# Replacements in a nanobody directed at a Helicobacter acinonychis Fido domain

A methionine on a helix of the target, a Fido domain-containing protein from Helicobacter acinonychis, lay against three nonpolar side chains of the starting nanobody. The surrounding site was largely helical and mixed nonpolar patches with charged residues. No nanobody described here was made or assayed; all structures and binding effects were computed.

Target sequence: MHEIENYRNFIPFILEFLERNRDIDEHLICHFHSVLMRNTLPDFGKFKNTYNEIIGAKKPTASPAMVQPRINDLCLKIQNDLALKLSNEEKLKKIAEHHIEFEEIHPFSDGNGRTGRALMFYQTIQYNLTPFL

Starting nanobody sequence: QVQLVESGGGLVQAGGSLRLSCTASGYDIRIAVLAWYRQAPGKERELVAAIGAAGITNYADSVKGRFTISRDNTKNTVSLQMDSLKPEDTAVYYCNAQEPPGYDSPSKDFWGQGTQVTVSS

Predicted complex (target, then binder):
């Protein structure tokens, strides 16, 4: 029930941010997570305070204390990459690269997958990419 | 071929100060998240402080207000100013550099050999 309600609220919400040209930053990431995870996770919108794992991952995720520095570095990279003159293939590669880094950091206790996909969608629109293949 | 070398450790009385320094060779730290970890005898290694490439810092609760991490990309160096030292700060301190992953490159993780800090009561 809560996940369906959260999903319905998310689409208009993300479109509003895109309309305002909001940069992806720490606050936007946490706010996306809060909307996606409200009432399904007690620490929605907050970075993890204990170590977590990605099942099957080859590398450990960031420790809780490393999340904020690494997320802020990633956000700056995402913002700076938007200013580059890139082909559509290069833009897709950047979005994938940013997603790989986001998931390696794994900043939330849960909901990293949904949040990461929302951030990829946001970047797709920011790059004015054509419909998916 | 990549080396992180710590310096500035030693013996100091409680209430005193030390400044640790870590210099990288064979690696440019500009894109890395830099950190200091410590390990006391019989304890797990713990994060003390971290500083991102963008300059955002974070500290363990036990050292907030007493320790300051800084970086100097032109000298390829990260430093830890440790003030108001306590006996419980006694540990081997390790410098760490983490390079984020790229599209076709894995993340990289480099460690120094450690420097002993001993705080006498």
């Amino acid at each position: 029930m809560h996940e369906i309600e959260n999903y319905r609220n998310f689409i208009p919400f993300i479109l509003e941010f895109l309309e305002r040209n909001r940069d992806i930053d720490e606050h936007l990431i946490c706010h996306f997570h809060s909307v996606l995870m409200r009432n399904t996770l007690p620490d929605f919108g907050k970075f993890k305070n204990t170590y977590n794992e990605i099942i099957g991952a080859k590398k450990p995720t960031a420790s809780p204390a490393m999340v904020q520095p690494r997320i802020n570095d990633l956000c700056l990279k995402i913002q700076n990459d938007l200013a580059l003159k890139l082909s559509n293939e290069e833009k897709l590669k950047k979005i994938a690269e940013h997603h790989i880094e986001f998931e390696e950091i794994h900043p939330f206790s849960d909901g990293n997958g949904r949040t990461g996909r929302a951030l990829m969608f946001y970047q797709t629109i920011q790059y004015n990419l054509t419909p998916f293949l | 071929q990549v080396q992180l070398v710590e310096s500035g450790g030693g013996l100091v009385q409680a209430g005193g100060s030390l400044r640790l320094s870590c210099t990288a060779s064979g690696y440019d730290i500009r894109i890395a998240v830099l950190a200091w970890y410590r390990q006391a005898p019989g304890k797990e290694r713990e994060l003390v402080a971290a500083i991102g490439a963008a300059g955002i810092t974070n500290y363990a609760d036990s050292v907030k207000g007493r320790f300051t991490i800084s970086r100097d990309n032109t000298k390829n160096t990260v430093s830890l100013q440790m003030d108001s030292l306590k006996p419980e700060d006694t540990a081997v301190y390790y410098c760490n550099a983490q390079e984020p992953p790229g599209y076709d490159s894995p993340s990289k993780d480099f460690w120094g050999q450690g420097t002993q800090v001993t705080v006498s009561s």

Residues were numbered sequentially along each chain, not by an antibody scheme. The methionine, target Met66, met binder Val33, Leu47 and Ala50. The CDR2 loop ran along target Ala65, Pro69, Asn72 and Asp73, while CDR3 reached target Lys59, Arg70 and the helical face from Lys93 to Glu104. Each mutant was built on and compared with the best design so far, termed the template.

## Tyr103Gln

When Tyr103Gln was engineered into the nanobody, the target was predicted to find it a far looser partner. The CDR3 tyrosine had rested against target Lys93 and Ala96 and made a backbone hydrogen bond to Glu97. The mutant could not be placed reliably, but glutamine may have lacked the broad ring surface suited to this patch. The starting design remained the template.

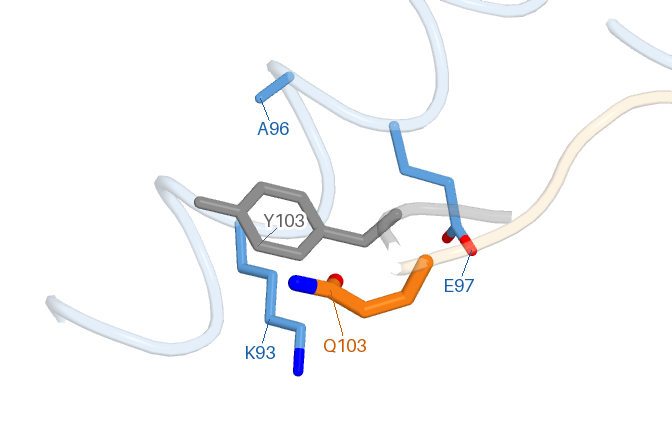
Tyr103Gln laid onto the template's pose near target Lys93, Ala96 and Glu97, with the old side chain gray, the new one orange and target residues blue. Dashes in these pictures mark polar contacts in a single prediction; the text goes by what most predictions agree on, which may be fewer bonds.

## Val33Leu/Ser107Asp

Predicted binding by the Val33Leu/Ser107Asp mutant trailed far behind that of the template. Val33 in CDR1 had touched target Met66 and Arg70, and Ser107 in CDR3 had hydrogen-bonded to target Lys59 and Glu104. No dependable pose emerged. Repulsion between the aspartate and Glu104 was plausible, as was crowding by leucine, and neither replacement was kept.

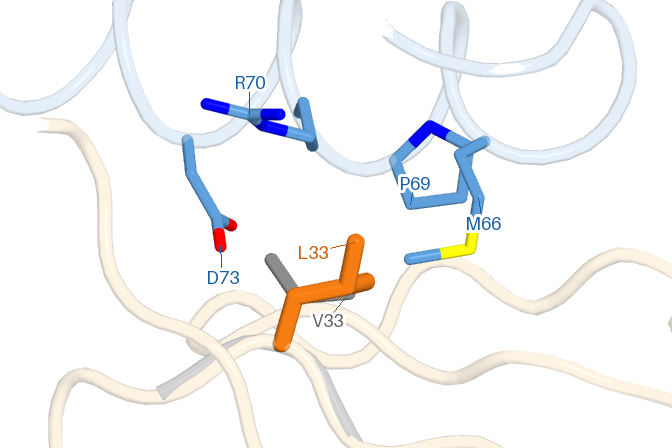
Val33Leu laid onto the template's pose, with target Met66, Pro69, Arg70 and Asp73.

## Ala53Arg/Ile56Trp

The Ala53Arg/Ile56Trp mutant's modelled grip on the target was tighter than before. In CDR2, Arg53 kept alanine's backbone hydrogen bond to target Asp73, lay against that residue and formed salt bridges with both Asp73 and Glu101. Trp56 covered target Pro69 and Asn72, as isoleucine had, and also reached Gln68.

Nearby contacts rearranged, with binder Ala54 and Asn58 each losing a hydrogen bond. Complementary charge and a larger contact surface may both have helped, although their shares could not be separated. This mutant became the template.

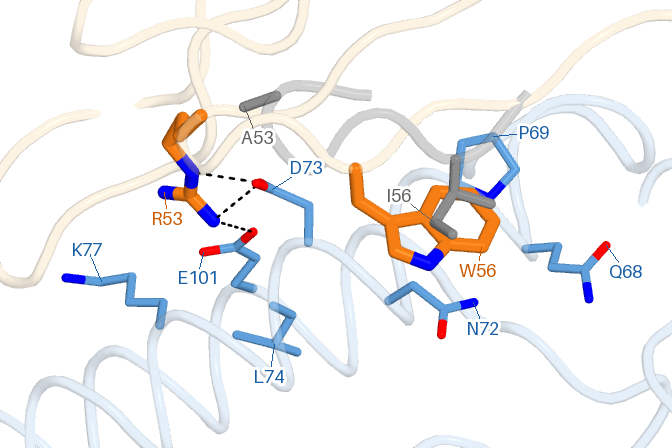
Ala53Arg/Ile56Trp with target Gln68, Pro69, Asn72, Asp73, Leu74, Lys77 and Glu101.

## Asn58Gly

Per the model, Asn58Gly probably boosted affinity for the target. The CDR2 asparagine had leaned on target Pro69, whereas glycine only grazed Ala65 and Pro69. Binder Ala54 regained its backbone hydrogen bond to target Asp73, while some packing elsewhere was lost. The contacts at position 58 did not explain the gain, though glycine may have let the loop settle more comfortably. The replacement was carried forward.

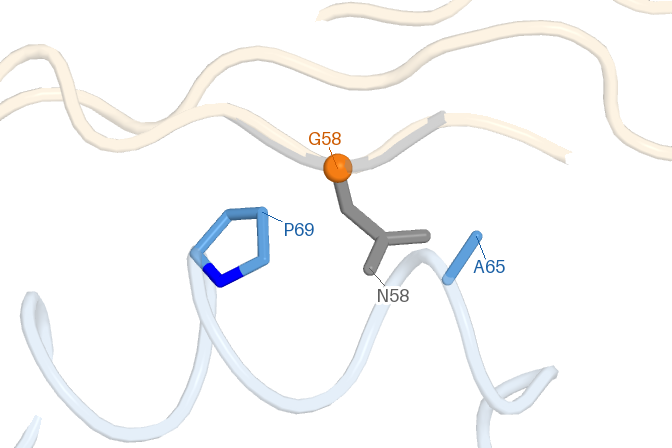
Asn58Gly with target Ala65 and Pro69, the previous binder laid onto the new pose.

## Arg53Lys/Pro106Ser

After Arg53Lys/Pro106Ser, computed affinity held roughly steady. Lys53 retained the backbone hydrogen bond and packing with target Asp73 but not the salt bridge. In CDR3, Ser106 brushed target Lys59 as lightly as proline had. A long, positive side chain at position 53 thus seemed adequate even without a defined ion pair. The template was unchanged.

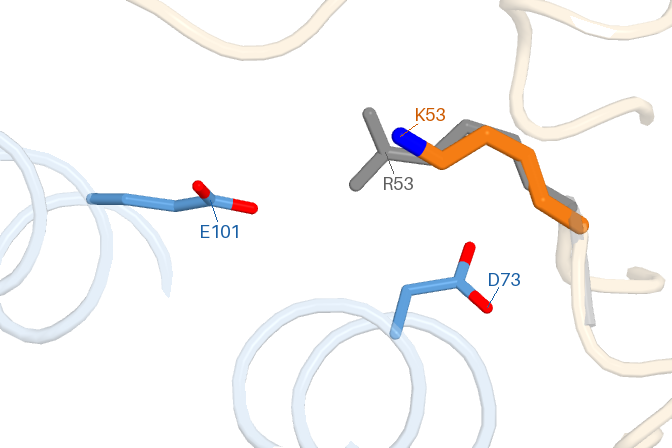
Arg53Lys with target Asp73 and Glu101.

## Ala54Leu/Gln98Trp

In mutant Ala54Leu/Gln98Trp, predicted target binding was enhanced. Leu54 in CDR2 exchanged a backbone hydrogen bond to target Asp73 for contact with Leu76 and Asn80. Trp98 in CDR3 gave up glutamine's hydrogen bond to target Arg70 and lay against Arg70 and Ile105.

Among other shifts, framework Tyr37 of the binder met target Met66, and binder Ser107 lost a hydrogen bond to target Lys59. Added nonpolar contact may have outweighed the lost polar bonds, but neither replacement could be credited alone. Both entered the template.

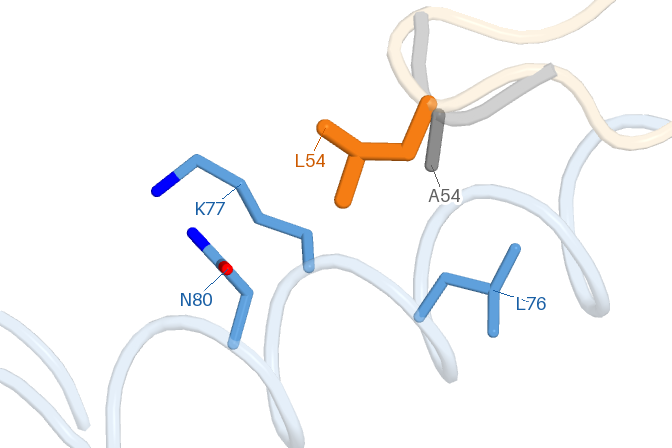
Ala54Leu with target Leu76, Lys77 and Asn80, the previous binder laid onto the new pose.

## Gly52Glu/Tyr103His

With Gly52Glu/Tyr103His built in, the nanobody was expected to be a much looser partner for the target. Gly52 in CDR2 had scarcely touched target Asp73, while Tyr103 had covered target Lys93, Ala96 and Glu97. The mutant's placement was uncertain. Glutamate might have brought bulk and like charge close to Asp73, and histidine might have been a poor substitute for the larger ring. The pair was discarded.

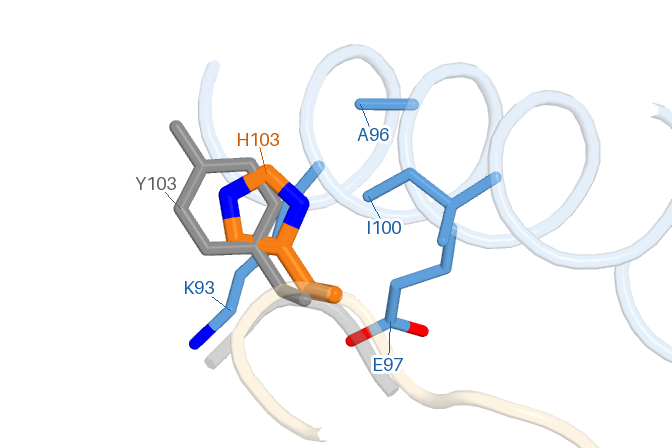
Tyr103His laid onto the template's pose, with target Lys93, Ala96, Glu97 and Ile100.

## Gly52Arg

Computed binding by the Gly52Arg mutant fell far short of the template's. Although the glycine sat near acidic target Asp73, a positive side chain yielded no trustworthy pose. Mutants bearing either charge here had now fared badly, suggesting a lack of room or a need for glycine's backbone freedom. Glycine was retained.

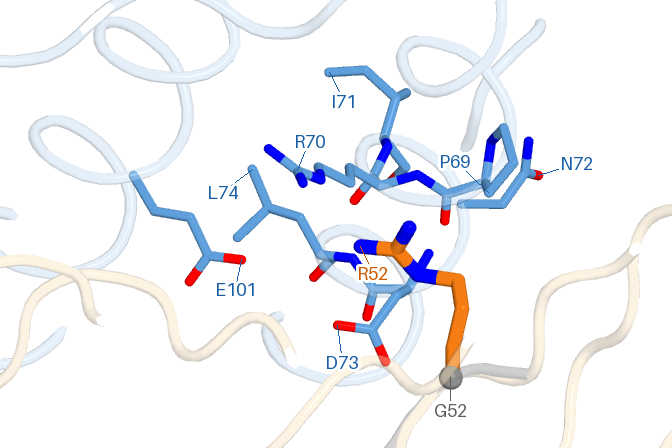
Gly52Arg laid onto the template's pose, with target residues Pro69 through Leu74 and Glu101.

## Trp56Ile/Pro101Val

The Trp56Ile/Pro101Val mutant's predicted grip was far looser than before. Ile56 touched target Asn72 and Asp73 but lost tryptophan's contacts with Gln68 and Pro69. Val101 in CDR3 kept proline's contacts with target Ile100, Glu101 and Glu104 and added a backbone hydrogen bond to Glu104. Reduced coverage by CDR2 or the loss of proline's rigidity could have been responsible, and the template stood.

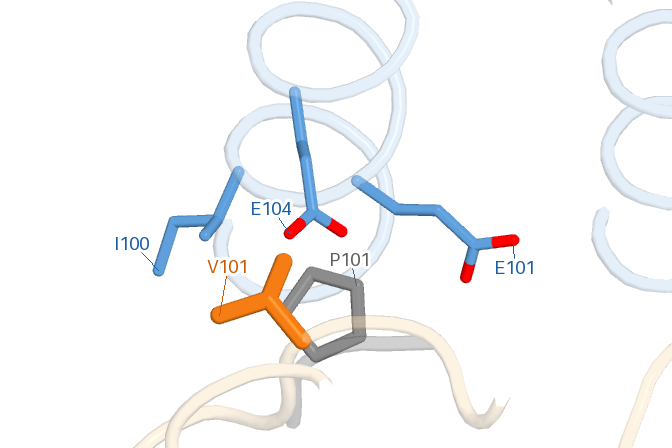
Pro101Val with target Ile100, Glu101 and Glu104.

## Pro101Arg

According to the model, Pro101Arg probably lowered affinity. Arginine stayed against target Ile100 and made a backbone hydrogen bond to Glu104, but lost proline's packing on Glu101 and Glu104 and formed a salt bridge with neither. The compact ring apparently suited this surface better than a flexible positive chain, and proline was kept.

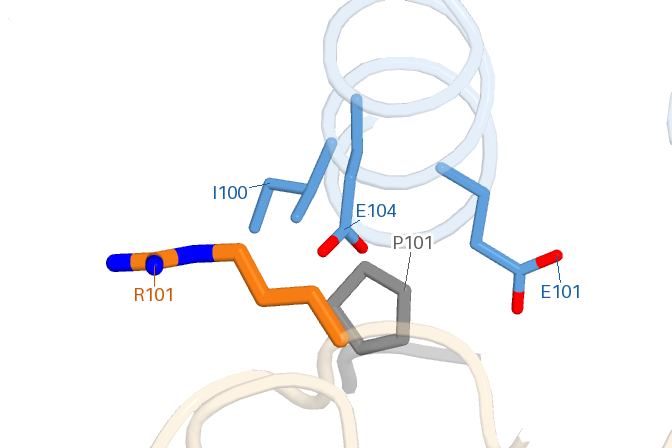
Pro101Arg with target Ile100, Glu101 and Glu104.

## Trp56Val/Trp98Glu

As a result of Trp56Val/Trp98Glu, predicted affinity decreased. Val56 still reached target Gln68, Pro69 and Asn72, though with a smaller side chain. Glu98 traded packing on target Arg70 and Ile105 for salt bridges with Lys59 and Arg70, but also approached Glu104. That like charge, or the loss of aromatic surface, may have outweighed the new ion pairs. Both tryptophans stayed in the template.

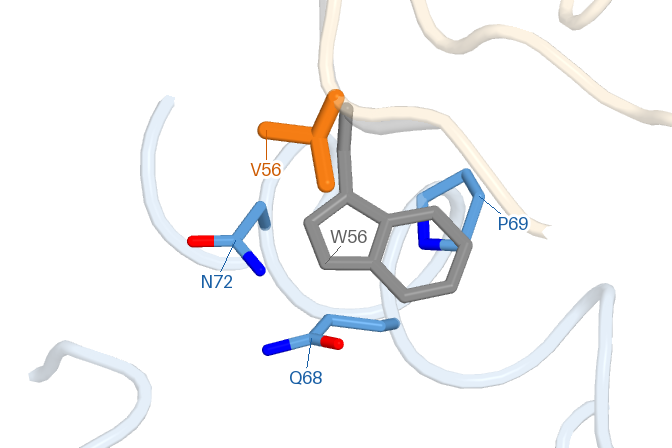
Trp56Val with target Gln68, Pro69 and Asn72, the template laid onto the new pose.

## Arg53Ala/Trp98Gln

In mutant Arg53Ala/Trp98Gln, modelled binding was greatly diminished. Ala53 kept only the backbone hydrogen bond to target Asp73, losing the packing on Asp73 and Lys77 and the salt bridges with Asp73 and Glu101. Gln98 again hydrogen-bonded to target Arg70 but no longer reached Ile105. Both reversions removed contact surface, so either could have contributed, and neither was adopted.

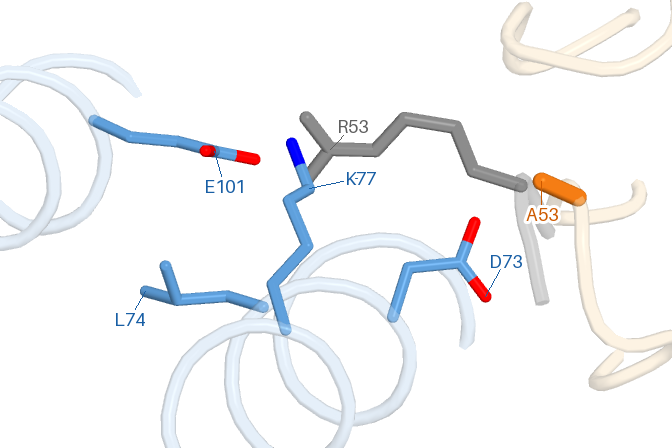
Arg53Ala with target Asp73, Leu74, Lys77 and Glu101.

## Trp56Asn/Trp98Gln

When Trp56Asn/Trp98Gln was introduced, the target was predicted to find the nanobody an essentially unchanged partner. Asn56 left target Gln68 but hydrogen-bonded to the Pro69 backbone and touched Asn72, Asp73 and Leu76. Gln98 replaced tryptophan's packing with a hydrogen bond to target Arg70, and binder Ser107 regained one to target Lys59.

Well-placed polar contacts appeared to compensate for both rings. This also pointed to Arg53Ala as the likelier cause of the preceding loss, without isolating it. The template was retained.

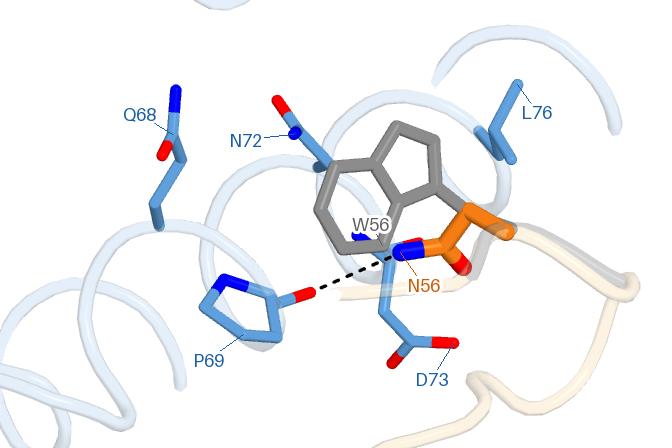
Trp56Asn with target Gln68, Pro69, Asn72, Asp73 and Leu76.

## Tyr103Arg

Predicted binding by the Tyr103Arg mutant lagged far behind that of the template. Tyrosine's contacts with target Lys93, Ala96 and Glu97 vanished, arginine found no stable partner, and the nanobody shifted on the target. Together with the glutamine and histidine mutants, this suggested that tyrosine anchored CDR3. The replacement was dropped.

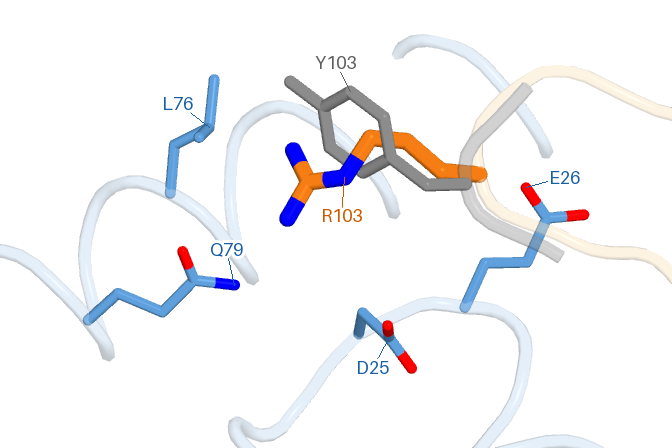
Tyr103Arg with target Asp25, Glu26, Leu76 and Gln79, the template laid onto the new pose.

## Ala50Tyr

The Ala50Tyr mutant's computed grip was much looser than before. The CDR2 alanine had fitted against target Met66 and Pro69. Tyrosine kept the Pro69 contact and hydrogen-bonded to target Asn72, but left Met66, and binder Leu47 also lost target Ala65 and Met66. The larger ring probably disrupted this close nonpolar fit, a cost that a new salt bridge between binder Asp109 and target Arg70 did not offset. Alanine was kept.

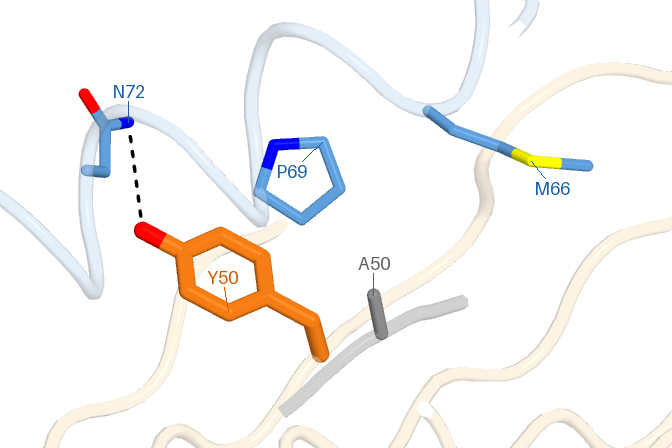
Ala50Tyr with target Met66, Pro69 and Asn72.

## Gly102Leu/Ser107Phe

Per the model, Gly102Leu/Ser107Phe probably lowered affinity sharply. In CDR3, Gly102 had only skimmed target Glu97 and Ile100, while Ser107 had hydrogen-bonded to target Lys59 through its backbone and to Glu104 through its side chain. No reliable pose was obtained. Loss of the hydroxyl or added bulk at either position might have disturbed the loop, and the pair was not kept.

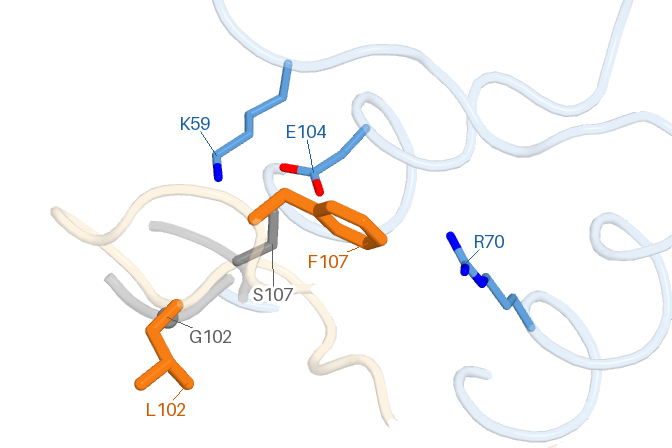
Gly102Leu/Ser107Phe laid onto the template's pose, with target Lys59, Arg70 and Glu104.

## Ala53Arg/Ala54Leu/Ile56Trp/Asn58Gly/Gln98Trp

The best design overall carried these five replacements. It was predicted to bind far better than the starting nanobody, and its interface was modelled with confidence.

Final nanobody sequence: QVQLVESGGGLVQAGGSLRLSCTASGYDIRIAVLAWYRQAPGKERELVAAIGRLGWTGYADSVKGRFTISRDNTKNTVSLQMDSLKPEDTAVYYCNAWEPPGYDSPSKDFWGQGTQVTVSS

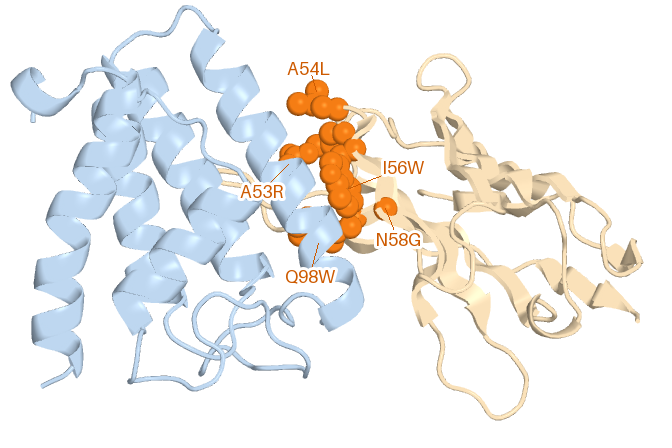
The whole final complex, with the target pale blue, the binder pale orange and side chains that differ from the start as orange spheres.

In CDR2, the predictions favored a long, positive side chain at position 53 facing target Asp73 and Glu101, and glycine at 58. Leucine at 54, against target Leu76, was favored jointly with tryptophan at 98, against target Arg70 and Ile105. Tryptophan at 56 suited the surface around target Pro69, although the hydrogen-bonding binder pair Asn56 and Gln98 did about as well as the two tryptophans. In CDR3, the predictions favored keeping Tyr103 against target Lys93, Ala96 and Glu97, Pro101 against target Ile100 and its neighboring glutamates and, less certainly, Ser107 between target Lys59 and Glu104.

The predictions disfavored replacing binder Tyr103 or Pro101 and putting large side chains in place of binder Ala50 or Gly52. On the evidence of paired replacements only, they also disfavored alanine at binder position 53, acidic residues at 98 or 107, and bulk at 102 or 107. Added hydrogen bonds or salt bridges did not reliably make up for a lost close fit.